# An antibody Fv against a MazG catalytic core domain

The target is the NTP pyrophosphohydrolase MazG putative catalytic core domain-containing protein from Pseudomonadota.

Target sequence: MNREQYLLVCLAEECAEVAQRVSKALRFGLDEIQPGQKLTNSQRITQELNDLAAVAEMLIADKSIDGLQRGAVDAKKAKVKAFMAYSVQCGTLTPESK

Starting Fv, with each chain numbered sequentially: VH: QVQLVQSGAEVKKPGASVKVSCKASGYTFTWYFIHWVRQAPGQGLEYMGWIYPEDGSTNYAQKFQGRVTMTRDTSISTVYMEVRRLRSDDTAVYYCATGYNGKSVWGQGTLVTVSS VL: DIVMTQSPSSLSASVGDRVTITCRASQNIGKRLHWYQHEPGKAPKLLIYAASKLGGGVTSRFSGSGSGTDFTLTISTLQPEDFATYYCLQLGNLPHTFGGGTKVDIK

Co-folded model of the target and the binder:
């Protein structure tokens, strides 16, 4: 396994950790602190996103992948919001009352 | 009762701008998207774009990109839609709309006439 | 942009008739399609959302079907209040686009 392959494995592992923390937040709440832990699920998600970003920055510095593109990020935000609007219209997404 | 009330009809010259208001009442203004749709005389409905009042973010159909600006004032539960560099083919009735759980609420429409 | 081809552009029908209107999308949109009714001088009204679900307060004479690219609105027994123009709206991709409309006139 070369450096690039090793970092790609690390990236995949951090993606899995982010997904796990999101699942915990949805099952138990963003403010939940798991027994024996010091951080909320919200704080754990941020921690895993920082770890993911660190590995991504190493790959970008090695030129294995391109850096984030603002235009693509903004386009994705628009699509997510369009899906939110659709879901509100359909009743599968309910806005918070407070 | 949920309502969207729009500003009155406008007559404009080509090259001018128009700003239509849409005032919301009867619900939490910032939680629901506001869509804009227009209909030119003898034509079908045309989707223009949306604004999300919570954060002011917008999306415009490509045809309107660069000429249309949507804004909101959360203190008075009002969105605004501005069309700049008006042309005669911008003559239309303009509607704001919102939707929730299989329901829709539309403003009464605002006629904008562009003539020289 | 996704092009929505709506047929027919107009039709004449009598009270009591069964009316069928179609929309075809230029690419697969799943079930992300709404149907609207529009009477002159009034705001549009949502009839069907998500291809087949009845809008709030809408009579069960209206029904929708389809998925992917081909969609149908059916009025089972036309009533005097149903003479209007009907539009589909696709929400499968940005920008959202309307079909050209179907005007339903009295025969």
């Amino acid at each position: 396994m070369n450096r690039e392959q090793y970092l790609l494995v690390c990236l995949a592992e951090e993606c899995a950790e982010v997904a796990q923390r999101v699942s915990k937040a949805l099952r138990f709440g963003l403010d939940e602190i798991q027994p024996g832990q010091k951080l909320t699920n919200s704080q754990r998600i941020t921690q895993e996103l920082n770890d993911l970003a660190a590995v991504a920055e190493m790959l970008i510095a090695d030129k294995s992948i391109d850096g984030l593109q603002r235009g693509a990020v903004d386009a994705k935000k628009a699509k997510v919001k369009a899906f939110m609007a659709y879901s509100v219209q359909c009743g599968t997404l309910t806005p918070e009352s407070k | 009762q949920v309502q969207l009330v729009q500003s009155g009809a406008e007559v404009k010259k080509p090259g001018a701008s128009v700003k239509v208001s849409c005032k919301a009442s009867g619900y939490t203004f910032t939680w629901y998207f506001i869509h804009w749709v227009r209909q030119a005389p003898g034509q079908g409905l045309e989707y223009m774009g949306w604004i999300y009042p919570e954060d002011g973010s917008t999306n415009y159909a490509q045809k309107f990109q660069g000429r249309v600006t949507m804004t909101r004032d959360t203190s008075i539960s009002t969105v605004y839609m501005e069309v700049r560099r008006l042309r005669s083919d911008d003559t239309a009735v303009y509607y704001c709309a919102t939707g929730y759980n299989g329901k829709s609420v539309w403003g009464q429409g605002t006629l904008v006439t562009v003539s020289s | 942009d996704i092009v929505m081809t709506q047929s027919p552009s107009s039709l004449s029908a009598s009270v009591g008739d069964r009316v069928t209107i179609t929309c075809r999308a230029s690419q697969n949109i799943g079930k992300r399609l709404h149907w609207y009714q529009h009477e002159p001088g009034k705001a549009p009204k949502l009839l069907i959302y998500a291809a087949s679900k009845l809008g709030g307060g809408v009579t069960s004479r209206f029904s929708g079907s389809g998925s992917g690219t081909d969609f149908t609105l059916t009025i089972s027994t036309l009533q005097p209040e149903d003479f209007a123009t009907y539009y589909c709206l696709q929400l499968g991709n940005l920008p959202h686009t309307f079909g050209g409309g179907t005007k339903v006139d009295i025969k």

Every structure and binding outcome here comes from computer prediction, and none is measured.

## The face of the target helix

We begin with heavy F33L + G99Y. Phe33, in CDR-H1, rests against the target's Lys81, Met84 and Ala85, while Gly99, in CDR-H3, just grazes its Val88 and Gln89. For this binder, the pair is predicted to hinder binding, so the starting design remains our baseline. The variant has no reliable pose. A ring may not fit where glycine was, but we cannot separate the two substitutions.

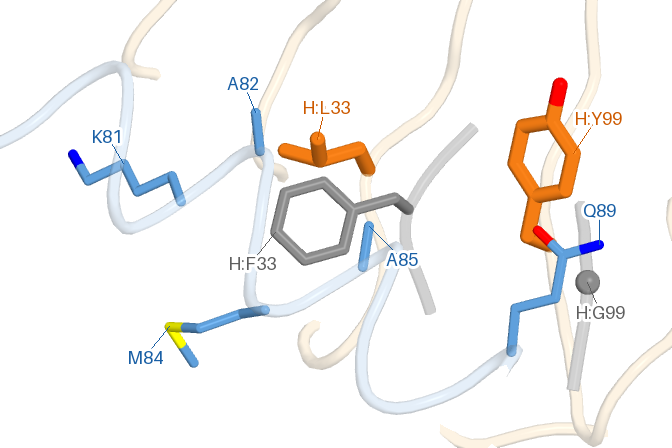
Heavy F33L + G99Y near target Lys81, Met84, Ala85 and Gln89, with old side chains gray, new ones orange and target residues blue. Here and below, any dashes link polar atoms that lie close in one sampled model; the discussion ignores those that don't recur across predictions.

Next is light R32Y, in CDR-L1, where the arginine lies against the target's Phe83 and Tyr86. Predicted affinity following this substitution turns out higher, and the variant becomes the baseline. Tyrosine keeps the same partners. A ring probably suits this aromatic patch better than a flexible, charged side chain does.

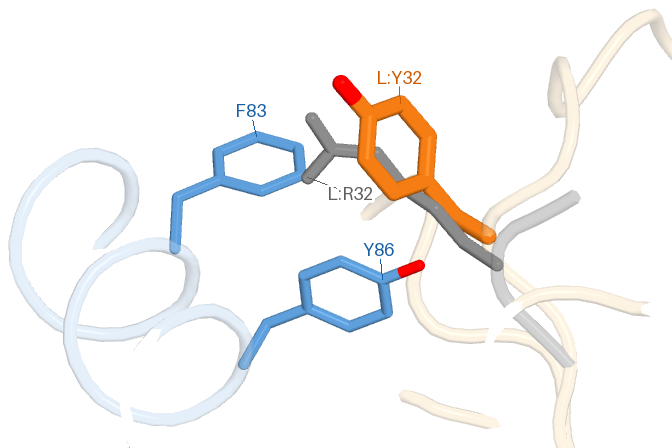
Light R32Y beside target Phe83 and Tyr86.

Now take heavy Y100D + light L94G. Heavy Tyr100 only brushes the target's Val88 and Gln89, and light Leu94, in CDR-L3, sits on its Ala78 and Ala82. After these substitutions, the binder is expected to hold on far more loosely than the baseline, which we keep. No dependable pose emerges. Glycine removes a hydrophobic cover from the alanines, and aspartate puts a charge near a valine; either could be costly.

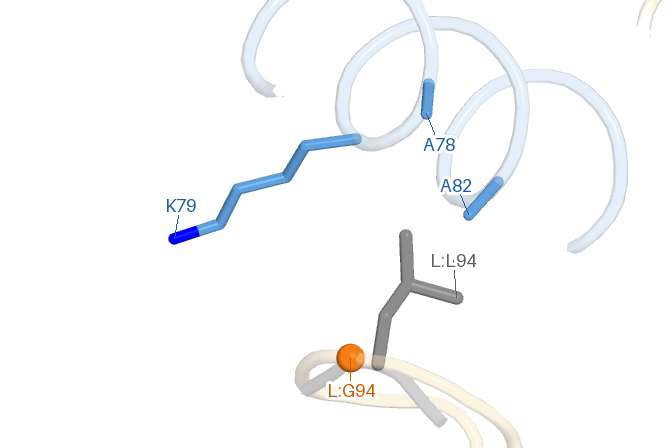
Light L94G, laid onto the earlier design's pose, with target Ala78, Lys79 and Ala82.

## CDR-H3 and the end of the helix

Heavy Y100H + N101Y alters neighbouring residues. Tyr100 is marginal to the interface, while Asn101 makes backbone-to-backbone hydrogen bonds with the target's Val88 and Gln89. Modelled engagement intensifies, and we carry both forward.

His100 stays marginal, but Tyr101 trades those bonds for packing on the target's Cys90 and Gly91. Heavy Ser104 and light His34 now hydrogen-bond to Gln89, while some packing on Lys81, Met84 and Gln89 is lost. The loop seems to settle more favorably at the helix end, though neither substitution can claim that alone.

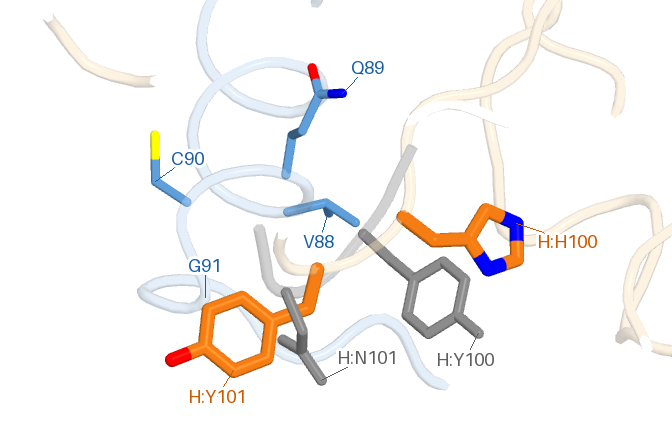
Heavy Y100H + N101Y with target Val88, Gln89, Cys90 and Gly91.

Heavy S104N changes the serine that now hydrogen-bonds to the target's Gln89. For this binder, the substitution is predicted to hinder binding severely, and the baseline stands. The model cannot place the variant with confidence. Asparagine can also form hydrogen bonds, so its greater size or different geometry may be the trouble.

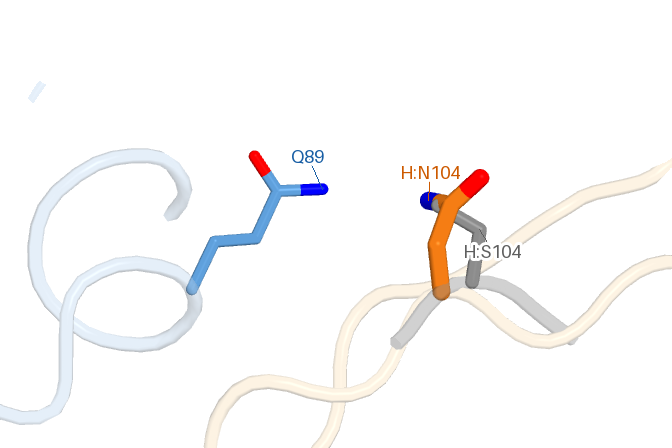
Heavy S104N next to target Gln89.

## CDR-H1 and the light-chain contacts

Our next variant is heavy W31Y + F33L. Trp31 lies along the target's Pro95, Glu96 and Ser97, beyond the helix, and Phe33 contacts its Lys81 and Ala85. Computed affinity turns out higher, making this the baseline.

Tyr31 retains Pro95 and Glu96, and Leu33 retains Ala85. Heavy Thr28 gains hydrogen bonds to Glu96 and heavy Tyr32 packs against it, although light Leu91 leaves Tyr86. Smaller side chains may let CDR-H1 approach Glu96 more closely. Leucine's acceptability here also casts suspicion on G99Y in the opening variant, though the background has changed.

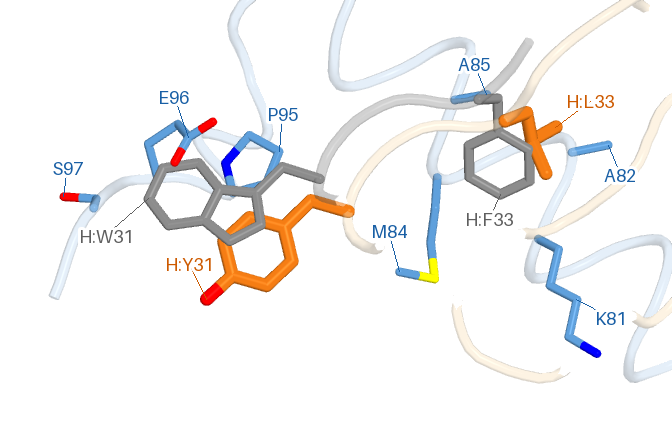
Heavy W31Y + F33L with target Lys81, Ala85, Pro95, Glu96 and Ser97.

Consider heavy S104N + light L94E. Heavy Ser104 bonds to the target's Gln89, and light Leu94 covers its Ala78, Lys79 and Ala82. The predicted hold is far looser than the baseline's, so we keep neither. There is no trustworthy pose. Glutamate may be a poor cover for alanines despite the nearby lysine, but S104N was already damaging alone, so we learn little about position 94.

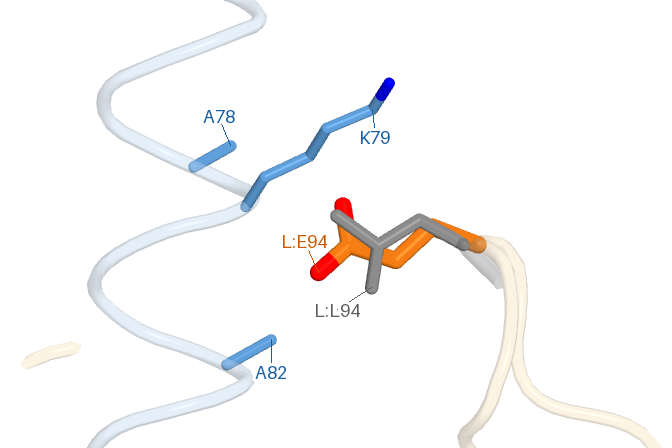
Light L94E, laid onto the earlier design's pose, near target Ala78, Lys79 and Ala82.

In heavy G99A + light Y32I, the glycine skims the target's Val88 and Gln89, and the tyrosine lies on its Phe83 and Tyr86. Predicted engagement wanes sharply, leaving the baseline in place. Again the pose is unresolved. Even a methyl group may crowd heavy position 99, or branched isoleucine may substitute badly for a flat ring.

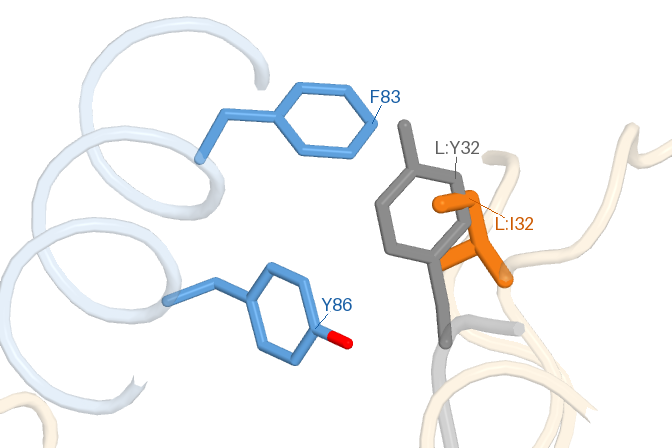
Light Y32I beside target Phe83 and Tyr86.

Heavy Y31T + L33K replaces the tyrosine against the target's Pro95 and Glu96 and the leucine against its Ala85. For this binder, the pair is expected to hinder binding greatly, and we set it aside. Without a credible pose, we can only infer why: threonine offers proline less surface, and lysine brings positive charge to a nonpolar contact near the target's Lys81.

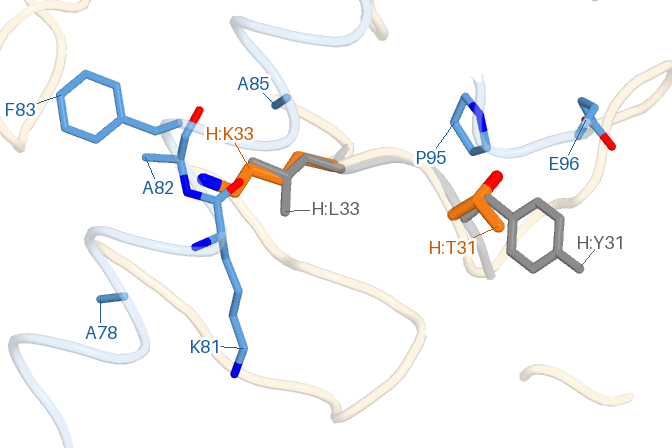
Heavy Y31T + L33K, laid onto the earlier design's pose, with target Lys81, Ala85, Pro95 and Glu96.

Heavy L33A changes only the leucine that meets the target's Ala85. Predicted affinity turns out much lower, so leucine stays. The variant finds no convincing pose. Alanine is probably too short to fill this space, and since phenylalanine and leucine both make the contact, the position appears to need hydrophobic bulk.

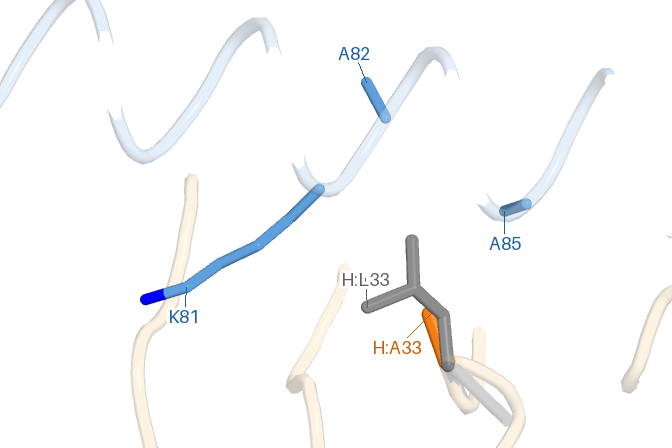
Heavy L33A, laid onto the earlier design's pose, with target Lys81, Ala82 and Ala85.

Light Y32F removes the hydroxyl from the ring lying on the target's Phe83 and Tyr86. Afterwards, the modelled binder holds on about as tightly as the baseline, which keeps its tyrosine. Phenylalanine touches the same residues, and light Leu91 regains Tyr86. This suggests that the ring matters and the hydroxyl is dispensable.

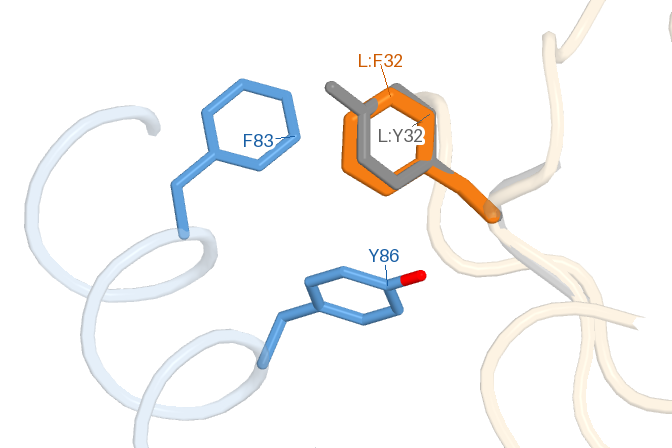
Light Y32F against target Phe83 and Tyr86.

Heavy H100Y + light Y32R restores two starting residues. Heavy His100 hardly reaches the target's Val88 and Gln89, while light Tyr32 contacts its Phe83 and Tyr86. Computed engagement falls steeply, and the baseline is unchanged.

Both restored residues keep those partners, yet heavy Thr28 loses its hydrogen bonds to Glu96, and light Lys31 loses its backbone hydrogen bond to Tyr86. This fits the earlier preference for a ring at light position 32, though heavy position 100 may contribute.

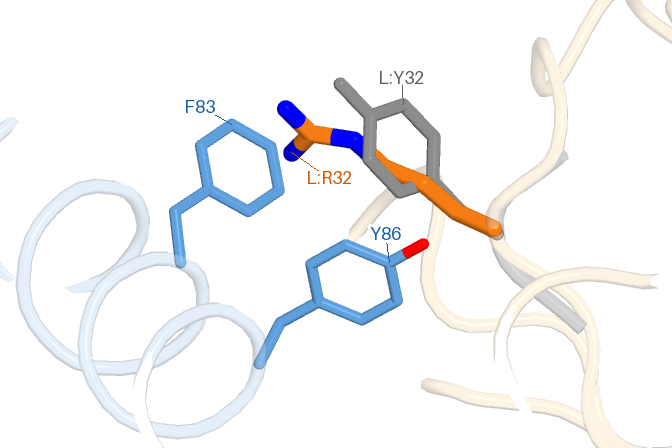
Light Y32R with target Phe83 and Tyr86.

## CDR-H2 and Lys81

Heavy Y52G removes a CDR-H2 ring that leans on the target's Lys81. For this binder, that is predicted to hinder binding, so Tyr52 remains. Glycine makes no lasting target contact. Heavy Tyr31 picks up Ser97 and light Leu91 picks up Tyr86, but the Thr28 bonds and heavy Tyr32 packing at Glu96 disappear. The ring probably supports the lysine's hydrocarbon stem and may steady neighbouring CDR-H1.

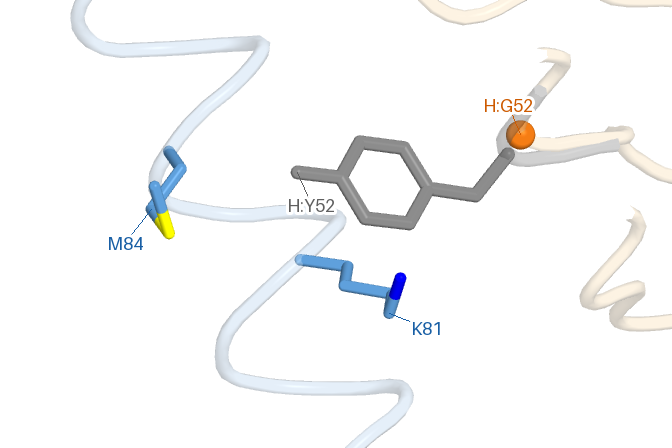
Heavy Y52G near target Lys81 and Met84.

Then comes heavy S57Q + H100F. Ser57 hydrogen-bonds to the target's Lys81, and His100 sits at the fringe of its Val88 and Gln89. Predicted affinity turns out higher, and both join the baseline.

Gln57 keeps the Lys81 bond, packs on Ala78 and Lys81, and hydrogen-bonds to the backbone of the target's Asp74. Phe100 remains peripheral. Light Leu91 regains Tyr86, while heavy Tyr32 stops packing on Glu96 and Ser104 lets go of Gln89. Glutamine's reach is a plausible explanation, but it is not tested alone.

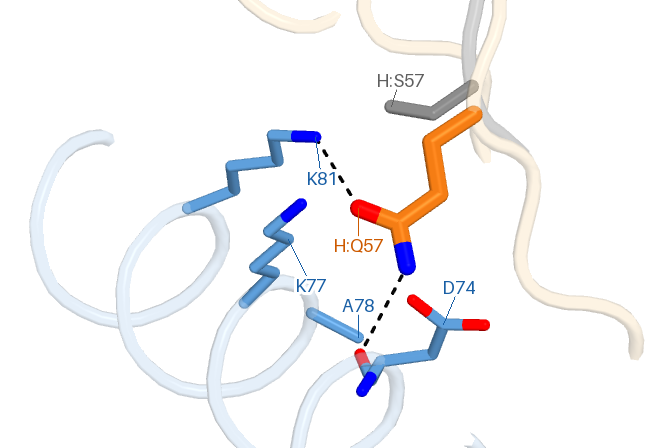
Heavy S57Q with target Asp74, Lys77, Ala78 and Lys81.

## The loop at Pro95 and Glu96

In heavy T28I + Y32N, the threonine hydrogen-bonds to the target's Glu96 through backbone and side chain. The tyrosine also bonds to Glu96 and rests on Val88 and Pro95. After these substitutions, the expected hold is looser than the baseline's, and we keep neither.

Ile28 merely packs on Glu96 and Ser97, and Asn32 scarcely reaches Val88 and Pro95. Light Tyr49 gains Gln89, but heavy Tyr31 loses Pro95 and light Leu91 loses Tyr86. Both the lost hydrogen bonds and the thinner packing could matter.

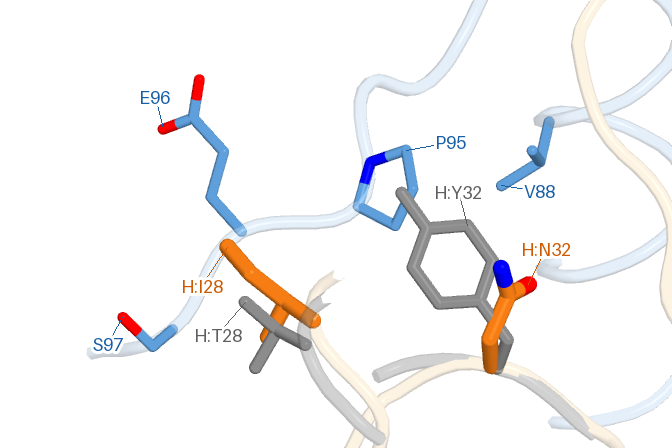
Heavy T28I + Y32N with target Val88, Pro95, Glu96 and Ser97.

Heavy Y32L + Y52F changes that same Tyr32, with its Val88, Pro95 and Glu96 contacts, along with the tyrosine against the target's Lys81. Modelled engagement wanes, and the baseline stays. Leu32 still covers Val88 and Pro95, and Phe52 still meets Lys81. However, position 32 and the Thr28 side chain no longer bond to Glu96, and light Leu91 leaves Tyr86. Packing alone seems insufficient here, though the hydroxyl at position 52 may also count.

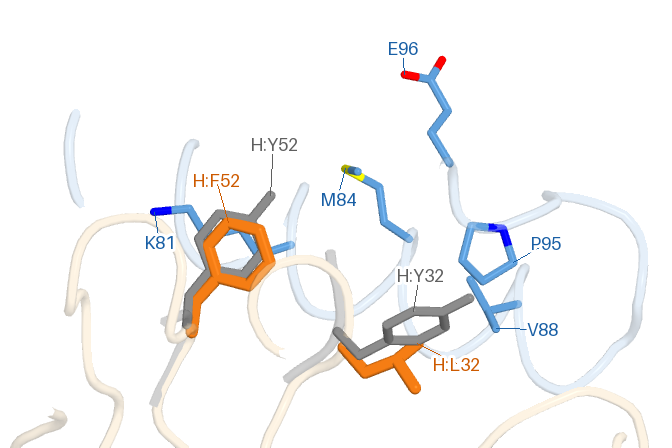
Heavy Y32L + Y52F with target Lys81, Val88, Pro95 and Glu96.

## The whole interface

The best design carries heavy W31Y + F33L + S57Q + Y100F + N101Y and light R32Y. It is predicted to bind far better than the start, with a confidently modelled interface.

Final sequence: VH: QVQLVQSGAEVKKPGASVKVSCKASGYTFTYYLIHWVRQAPGQGLEYMGWIYPEDGQTNYAQKFQGRVTMTRDTSISTVYMEVRRLRSDDTAVYYCATGFYGKSVWGQGTLVTVSS VL: DIVMTQSPSSLSASVGDRVTITCRASQNIGKYLHWYQHEPGKAPKLLIYAASKLGGGVTSRFSGSGSGTDFTLTISTLQPEDFATYYCLQLGNLPHTFGGGTKVDIK

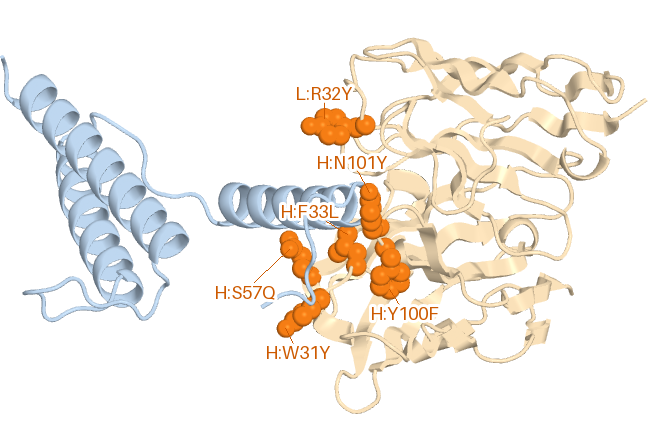
The whole final complex, with the target pale blue, the binder pale orange and side chains that differ from the start as orange spheres.

So what does this target want? Along its helix, the predictions favor an aromatic ring at light 32 against Phe83 and Tyr86, and hydrophobic bulk at heavy 33 over Ala85. Leucine at light 94 covers Ala78 and Ala82, though it is never changed alone. Around Lys81, they favor a ring at heavy 52, in a setting that includes heavy Trp50, a salt bridge from heavy Asp55 and the long, polar heavy Gln57.

At the helix end, the favored design places heavy Tyr101 on Cys90 and Gly91, while the CDR-H3 backbone and light His34 hydrogen-bond to Gln89. Heavy 100 makes little contact, so the contacts do not explain its preferences. Beyond the helix, the predictions favor tyrosines at heavy 31 and 32 against Pro95, with hydroxyls at heavy 28 and 32 for Glu96.

The single substitutions argue against alanine at heavy 33, glycine at heavy 52 and asparagine at heavy 104, and prefer tyrosine to arginine at light 32. Less certainly, the paired ones warn against enlarging heavy Gly99, putting charges on nonpolar contacts or giving up the hydrogen bonds to Glu96.